# Minibinder variants against D,D-heptose 1,7-bisphosphate phosphatase

The target is bacterial D,D-heptose 1,7-bisphosphate phosphatase.

Target sequence: MKKRLIFLDRDGVINEDFGYVSKIENFKFCKGVFEACKEFLKLGFEIVIVTNQSGIGRGYYTIDDFKDLTNHMLNEFKKENIDILKVYFCPHNPDLDCSCRKPKNGMVLEALSDFDIDLNNSWLIGDKLSDIECAKNANIPNRVLISEKDEKNEDYFIAKSLFDSLKYIKERYEI

Starting binder sequence: MTAKGRLIEIYDAAGSLREFVKRAVDSGEPVTEEQAEKIAAMADRLKEAIRLFLGDEGKEYLAQ

Folding the sequences together gives this model.
């Protein structure tokens, strides 16, 4: 049976974005994240994370530092009874012309190789235009930008927070 | 990466800087030294995104 996924950006969506967040002491969950993720699971979605982590390629922190932080994040989700299906990341320096750094779609393509995904009923949620462009390049039609802006757009929905994004997802699946 | 992709990265870097400054101002507290250092680092990330967009010509121009 095909999976319906929520593709989440990490920095600025799950955790507060202080730039190159690599240490557990600096990882702060955004308000309402656990509540939102519980609702996504209740609606029958599974959750993956797709995150650019250029601090690794820049030498600001190691892949082991990233793995330690990721394990911390996953343990905090697990305490809330939230299972994250998989974490995808791009470690590359922006100078490299890799295929995985958003706005390129390589991390979503990797998820497509790992799982049988119903993209038309899947969502990508991020706080940057690179997230939206990644979703467009990967043919994910349901796109949410987390922003304080009120401007409407045909390419994506605007939500003030991850929890606020539920208004669009629930409306889509309720009669 | 395409020119569109590089422009998106510039836009995103500027947006992140703006959002951080806005949250600091909205807190109503004086800007700390740690916050100022993070603002400077975010500005440097913006400058780097511009350098990547400009390529080799931009590096020569910015070195003057």
């Amino acid at each position: 049976m095909k999976k319906r996924l929520i593709f989440l950006d990490r920095d600025g969506v799950i955790n507060e974005d202080f730039g190159y967040v690599s240490k557990i002491e600096n990882f702060k969950f955004c308000k309402g994240v656990f509540e939102a993720c519980k609702e996504f699971l209740k609606l029958g979605f599974e959750i993956v994370i797709v995150t650019n982590q250029s601090g690794i390629g820049r030498g600001y922190y190691t892949i082991d530092d990233f793995k330690d932080l990721t394990n911390h994040m996953l343990n905090e989700f697990k305490k809330e009874n939230i299972d994250i299906l998989k974490v995808y990341f791009c470690p590359h320096n922006p100078d490299l012309d890799c295929s995985c750094r958003k706005p390129k779609n390589g991390m979503v393509l990797e998820a497509l190789s790992d799982f049988d995904i119903d993209l038309n009923n899947s969502w990508l949620i991020g706080d940057k235009l690179s997230d939206i462009e990644c979703a467009k390049n990967a043919n994910i039609p349901n796109r949410v930008l987390i922003s304080e802006k009120d401007e409407k757009n045909e390419d994506y929905f605007i939500a003030k927070s991850l929890f606020d994004s539920l208004k669009y997802i629930k409306e889509r699946y309720e009669i | 990466m395409t020119a569109k992709g590089r422009l998106i990265e510039i836009y995103d870097a500027a947006g992140s800087l703006r959002e951080f400054v806005k949250r600091a101002v909205d807190s109503g507290e004086p800007v700390t030294e740690e916050q100022a250092e993070k603002i400077a680092a975010m500005a440097d990330r913006l400058k780097e995104a511009i350098r990547l967009f400009l390529g080799d010509e931009g590096k020569e121009y910015l070195a003057q």

All structures and binding outcomes described here are computed predictions, not measurements.

## Round 1: F20L

F20L, in the binder's first helix, scores below the starting design, which remains the reference. F20 only grazes target F18, and the leucine variant cannot be placed reliably on the target. So slight an original contact does not explain the loss.

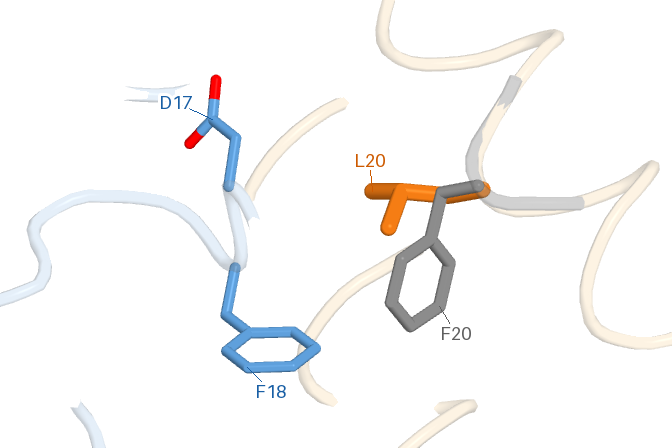
F20L overlaid on the reference pose near target D17 and F18, with the old side chain in gray, the new one in orange and target residues in blue. In every panel, a dashed line is a polar contact in that particular model; the text goes by what most predictions agree on, which may be fewer bonds.

## Round 2: R45D

With R45D in helix 2, predicted affinity rises sharply, and the variant becomes the reference. The arginine packs against target Y20. The aspartate keeps that packing, adds a hydrogen bond to Y20 and forms a salt bridge with target R58. Binder K38 also gains a hydrogen bond to the backbone of target G19. Replacing a positive charge with a negative one near R58 probably accounts for much of the gain.

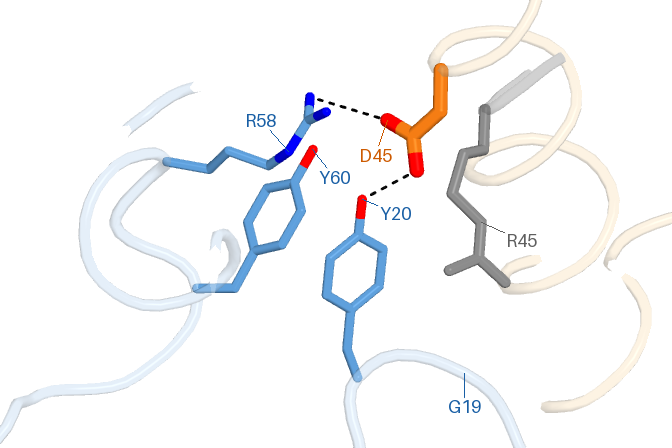
R45D with target G19, Y20, R58 and Y60.

## Round 3: Y11V/D12V

The helix 1 pair Y11V/D12V scores far below the reference. Binder Y11 normally rests on target L129, while D12 lies against target K128 and L129 and hydrogen-bonds to the backbone of L129 and S130 and to the S130 side chain. The variant has no dependable pose. Valine cannot make those hydrogen bonds, a plausible cause, although the effects of the two mutations cannot be separated.

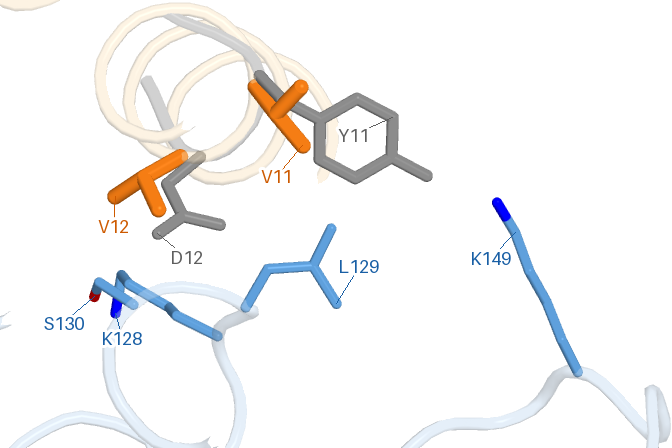
Y11V/D12V overlaid on the reference pose, with target K128, L129, S130 and K149.

## Round 4: I8K/D12M

Predicted affinity falls steeply with I8K/D12M, also in helix 1. In the reference, binder I8 sits against target L129, S130 and E133, one helical turn from D12. Lysine puts a charge at this packing position, and methionine removes the carboxylate that accepts the target's hydrogen bonds. Either could be why no convincing complex emerges.

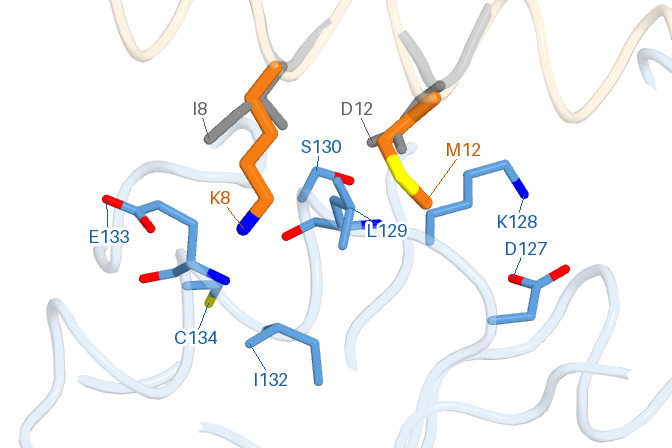
I8K/D12M overlaid on the reference pose, with nearby target residues including K128, L129, S130 and E133.

## Round 5: M42N

M42N in helix 2 scores about level with the reference and is not adopted here. The methionine has no consistent target contact, and the asparagine only brushes target G19. Elsewhere, binder F20 gains packing against target D17 and G19, and binder R23 against target F18, while binder K38 loses its hydrogen bond to the F18 backbone. These shifts may offset one another.

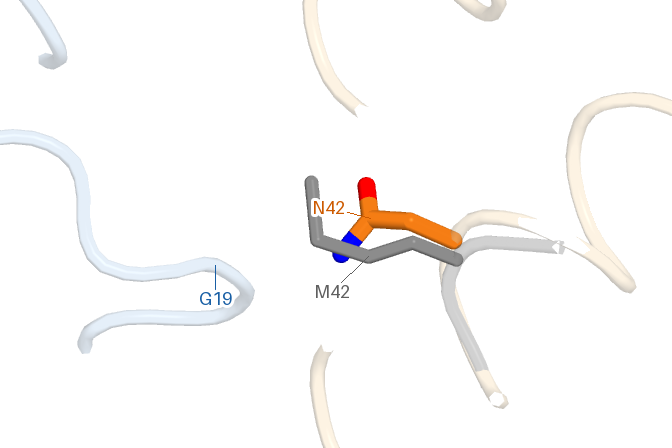
M42N with target G19.

## Round 6: E19K

E19K in helix 1 scores above the reference and is carried forward. The glutamate has no lasting partner on the target, whereas the lysine forms a salt bridge with target D127. Packing also appears between binder E9 and target P103, and between binder R23 and target F18. As with R45D, the benefit seems to come from reversing a charge to complement the nearby target surface.

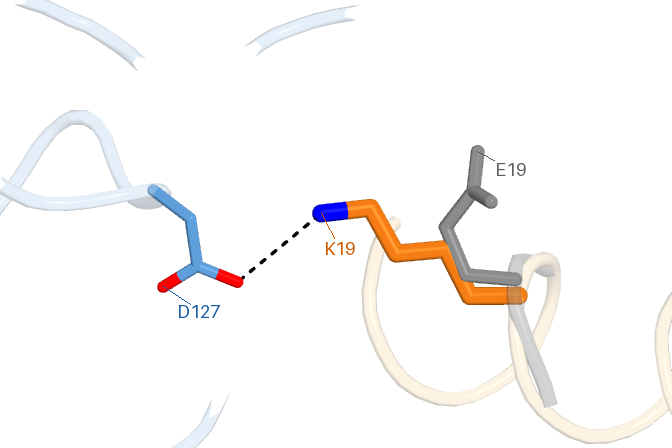
E19K with target D127.

## Round 7: S16Y

Predicted affinity falls when helix 1 takes S16Y. The serine makes only glancing contact with target K128. The tyrosine packs against target D17 and hydrogen-bonds to both D17 and the backbone of target G19. The added contacts do not explain the decline, though fitting a large ring here may carry a cost of its own.

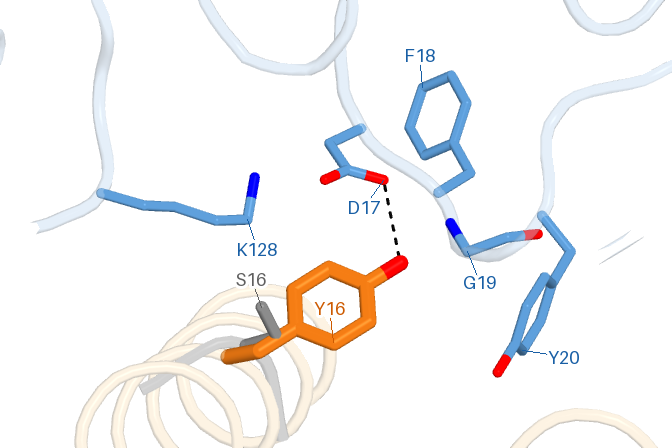
S16Y with target D17, F18, G19, Y20 and K128.

## Round 8: I8W

I8W scores far below the reference. The isoleucine fits against target L129, S130 and E133, but with tryptophan the binder has no reliable placement. This single mutation shows that position 8 is sensitive even with binder D12 intact, probably because the space is too tight for an indole ring.

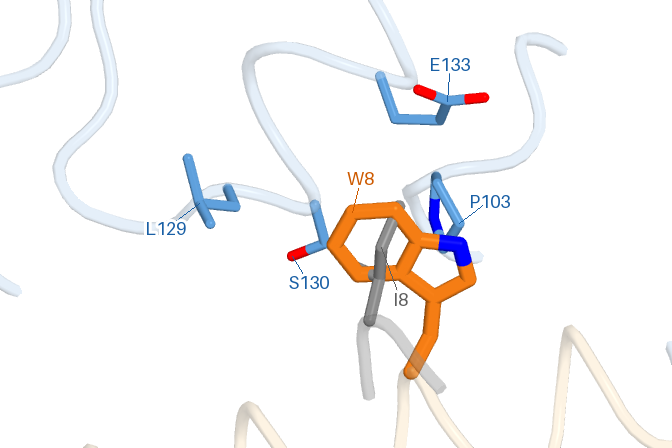
I8W with target P103, L129, S130 and E133.

## Round 9: E9Q

With E9Q in helix 1, predicted affinity falls. The glutamate forms a salt bridge with target R101 and lies against target P103, while the glutamine merely skims R101, K102 and P103. Since the two side chains are close in size, the lost negative charge is the likely cause.

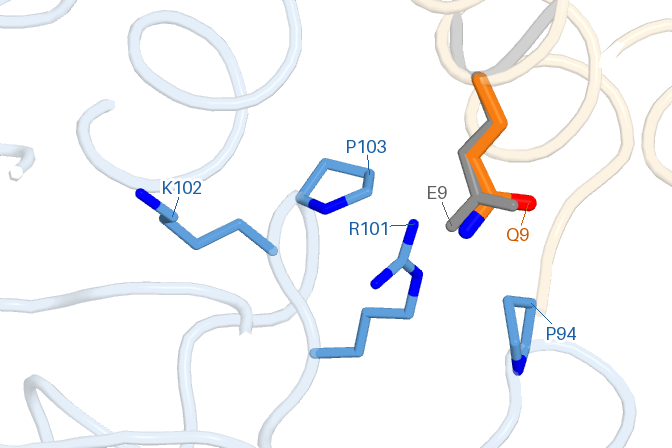
E9Q with target P94, R101, K102 and P103.

## Round 10: L52F

The helix 2 mutation L52F scores below the reference. Both side chains pack against target P94 and D95, so the ring finds no new partner. Binder E48 gains a salt bridge with target R58, but binder E9 loses its packing on target P103. The larger residue may shift how the binder sits, trading one contact for another.

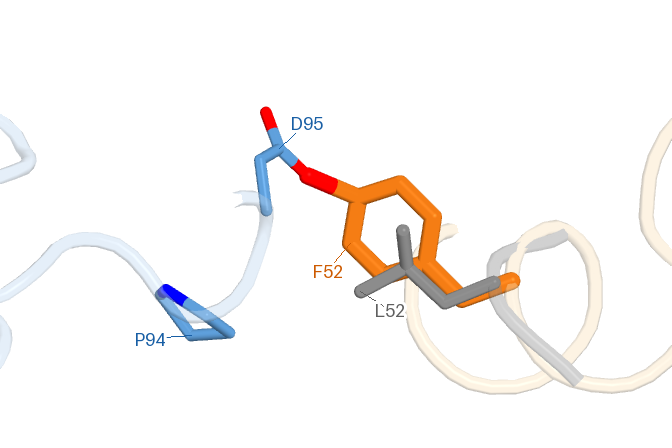
L52F with target P94 and D95.

## Round 11: Y11T/D12A

Y11T/D12A brings a large fall in predicted affinity. The variant yields no trustworthy pose. Threonine offers less surface than tyrosine to target L129, and alanine cannot reproduce the aspartate's hydrogen bonds to target L129 and S130. Valine, methionine and alanine at binder position 12 all accompany large losses, which points to D12, although each comes with a second mutation.

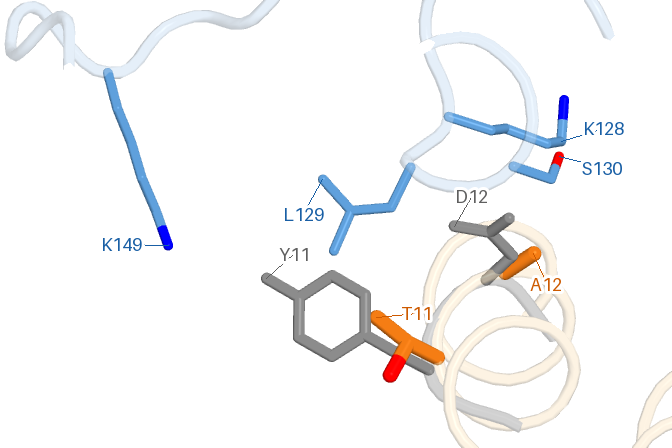
Y11T/D12A overlaid on the reference pose, with target K128, L129, S130 and K149.

## Round 12: D45I

D45I scores below the reference, so the aspartate stays. Isoleucine still packs against target Y20 but gives up the hydrogen bond to it and the salt bridge with target R58. Binder E48 pairs with R58 instead and is no longer close to the like charge of target D95. Meanwhile, binder F20 loses its packing on target F18, and binder K38 its hydrogen bond to target G19. Position 45 appears to need polar interactions beyond simple packing.

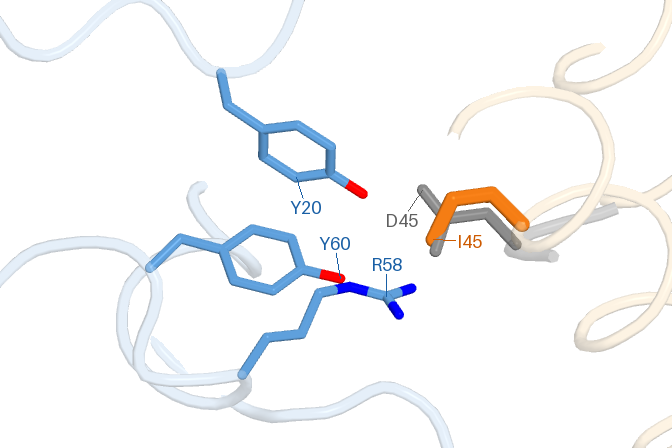
D45I with target Y20, R58 and Y60.

## Round 13: K38I/M42N

Predicted affinity rises with K38I/M42N in helix 2, and both mutations enter the reference. The lysine's hydrogen bonds to the backbone of target F18 and G19 give way to isoleucine packing against G19 and Y20, while binder N42 only grazes Y20. Binder F20 gains packing on target D17 and G19, and binder K19 comes near the like charge of target K128.

M42N alone is neutral in round 5, which suggests that nonpolar packing at position 38 drives the gain. K38I is not tested alone, however, so the two may act together.

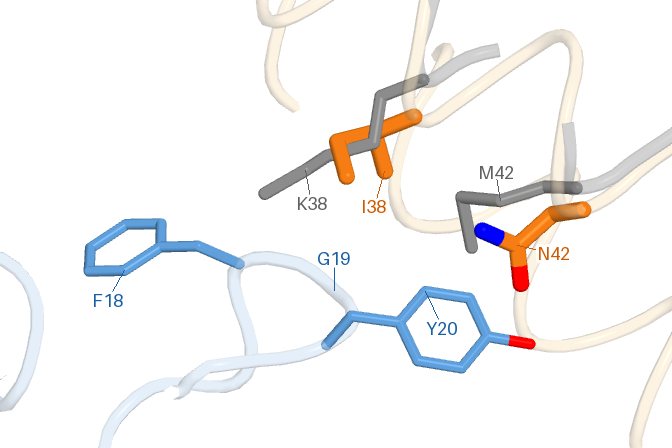
K38I/M42N with target F18, G19 and Y20.

## Round 14: I8F

I8F scores far below the new reference. The phenylalanine retains contact with target L129, S130 and E133 and also reaches P103. Binder E9 gains packing on target P94 and R101, and binder E34 a hydrogen bond to target N26. However, binder M1 loses its packing on target P103 and K104, as does binder K4 on E133. Taken with I8W, this suggests that an aromatic ring at position 8 disturbs the seating of helix 1.

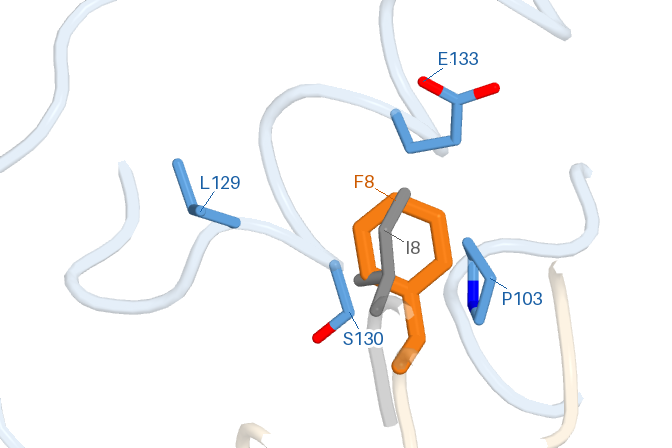
I8F with target P103, L129, S130 and E133.

## Round 15: I38V

Predicted affinity is essentially unchanged by I38V, and the reference keeps isoleucine. Valine, shorter by one carbon, still packs against target G19 but no longer against Y20. The contact with Y20 therefore seems to contribute little from this position.

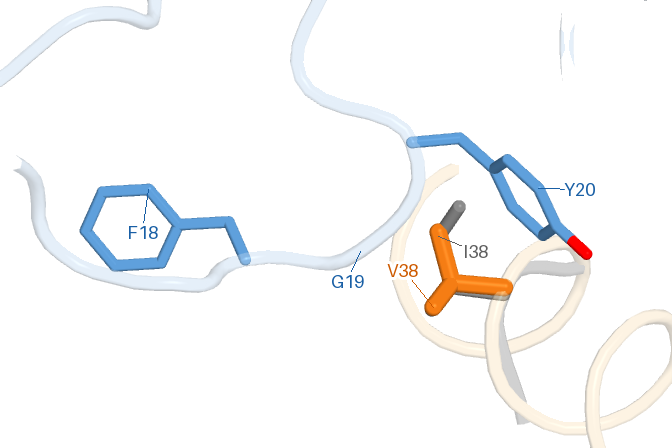
I38V with target F18, G19 and Y20.

## Round 16: K4R/G55R

K4R/G55R, with one mutation in each helix, scores above the reference and replaces it. Binder R4 behaves like the lysine, packing and forming a salt bridge with target E133 while lying near the positive charge of target K136. Binder G55 has no consistent contact, but R55 forms a salt bridge with target D97, and the backbone of binder M1 loses its hydrogen bond to that residue. The new salt bridge is a plausible source of the gain, though neither mutation is tested separately.

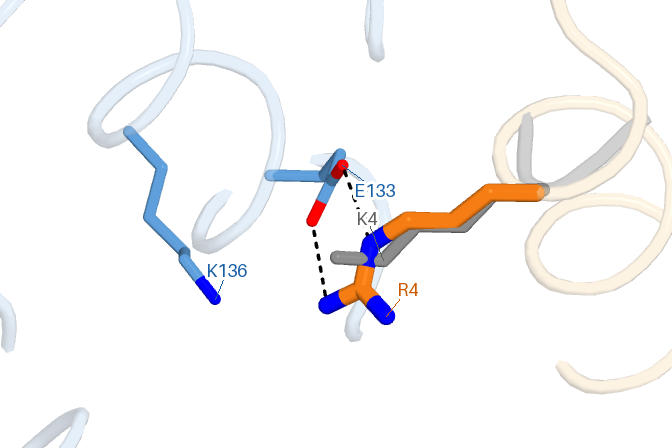
K4R with target E133 and K136.

## The final design: K4R/E19K/K38I/M42N/R45D/G55R

The round 16 variant is the best overall. It scores far above the starting design, and its interface is predicted with confidence.

Final binder sequence: MTARGRLIEIYDAAGSLRKFVKRAVDSGEPVTEEQAEIIAANADDLKEAIRLFLRDEGKEYLAQ

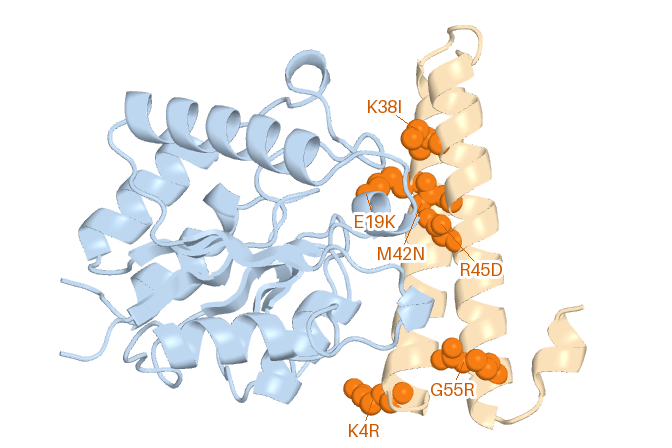
The whole final complex, with the target in pale blue, the binder in pale orange and side chains that differ from the start as orange spheres.

## What the predictions favor

On helix 1, the predictions favor isoleucine at position 8 against target L129, S130 and E133, together with Y11 and D12. The tyrosine covers target L129, and the aspartate accepts hydrogen bonds from L129 and S130. All the largest losses involve this cluster, although the individual shares of Y11 and D12 are unresolved.

Around it, the predictions reward complementary charges. The clearest cases are acidic side chains at binder positions 9 and 45, facing target R101 and R58, and lysine at 19, facing target D127 and, in the final design, D17. Arginines at 4 and 55, facing target E133 and D97, are supported only as a pair.

Along target D17 to Y20, the favored binder has phenylalanine at 20 and, alongside N42, isoleucine or valine at 38. Leucine at 52 suits target P94 and D95. The changes to avoid are removing the acids at binder positions 9, 12 and 45, shrinking F20 to leucine, and introducing aromatic rings at 8, 16 or 52, where predicted affinity falls even when the ring keeps or adds contacts.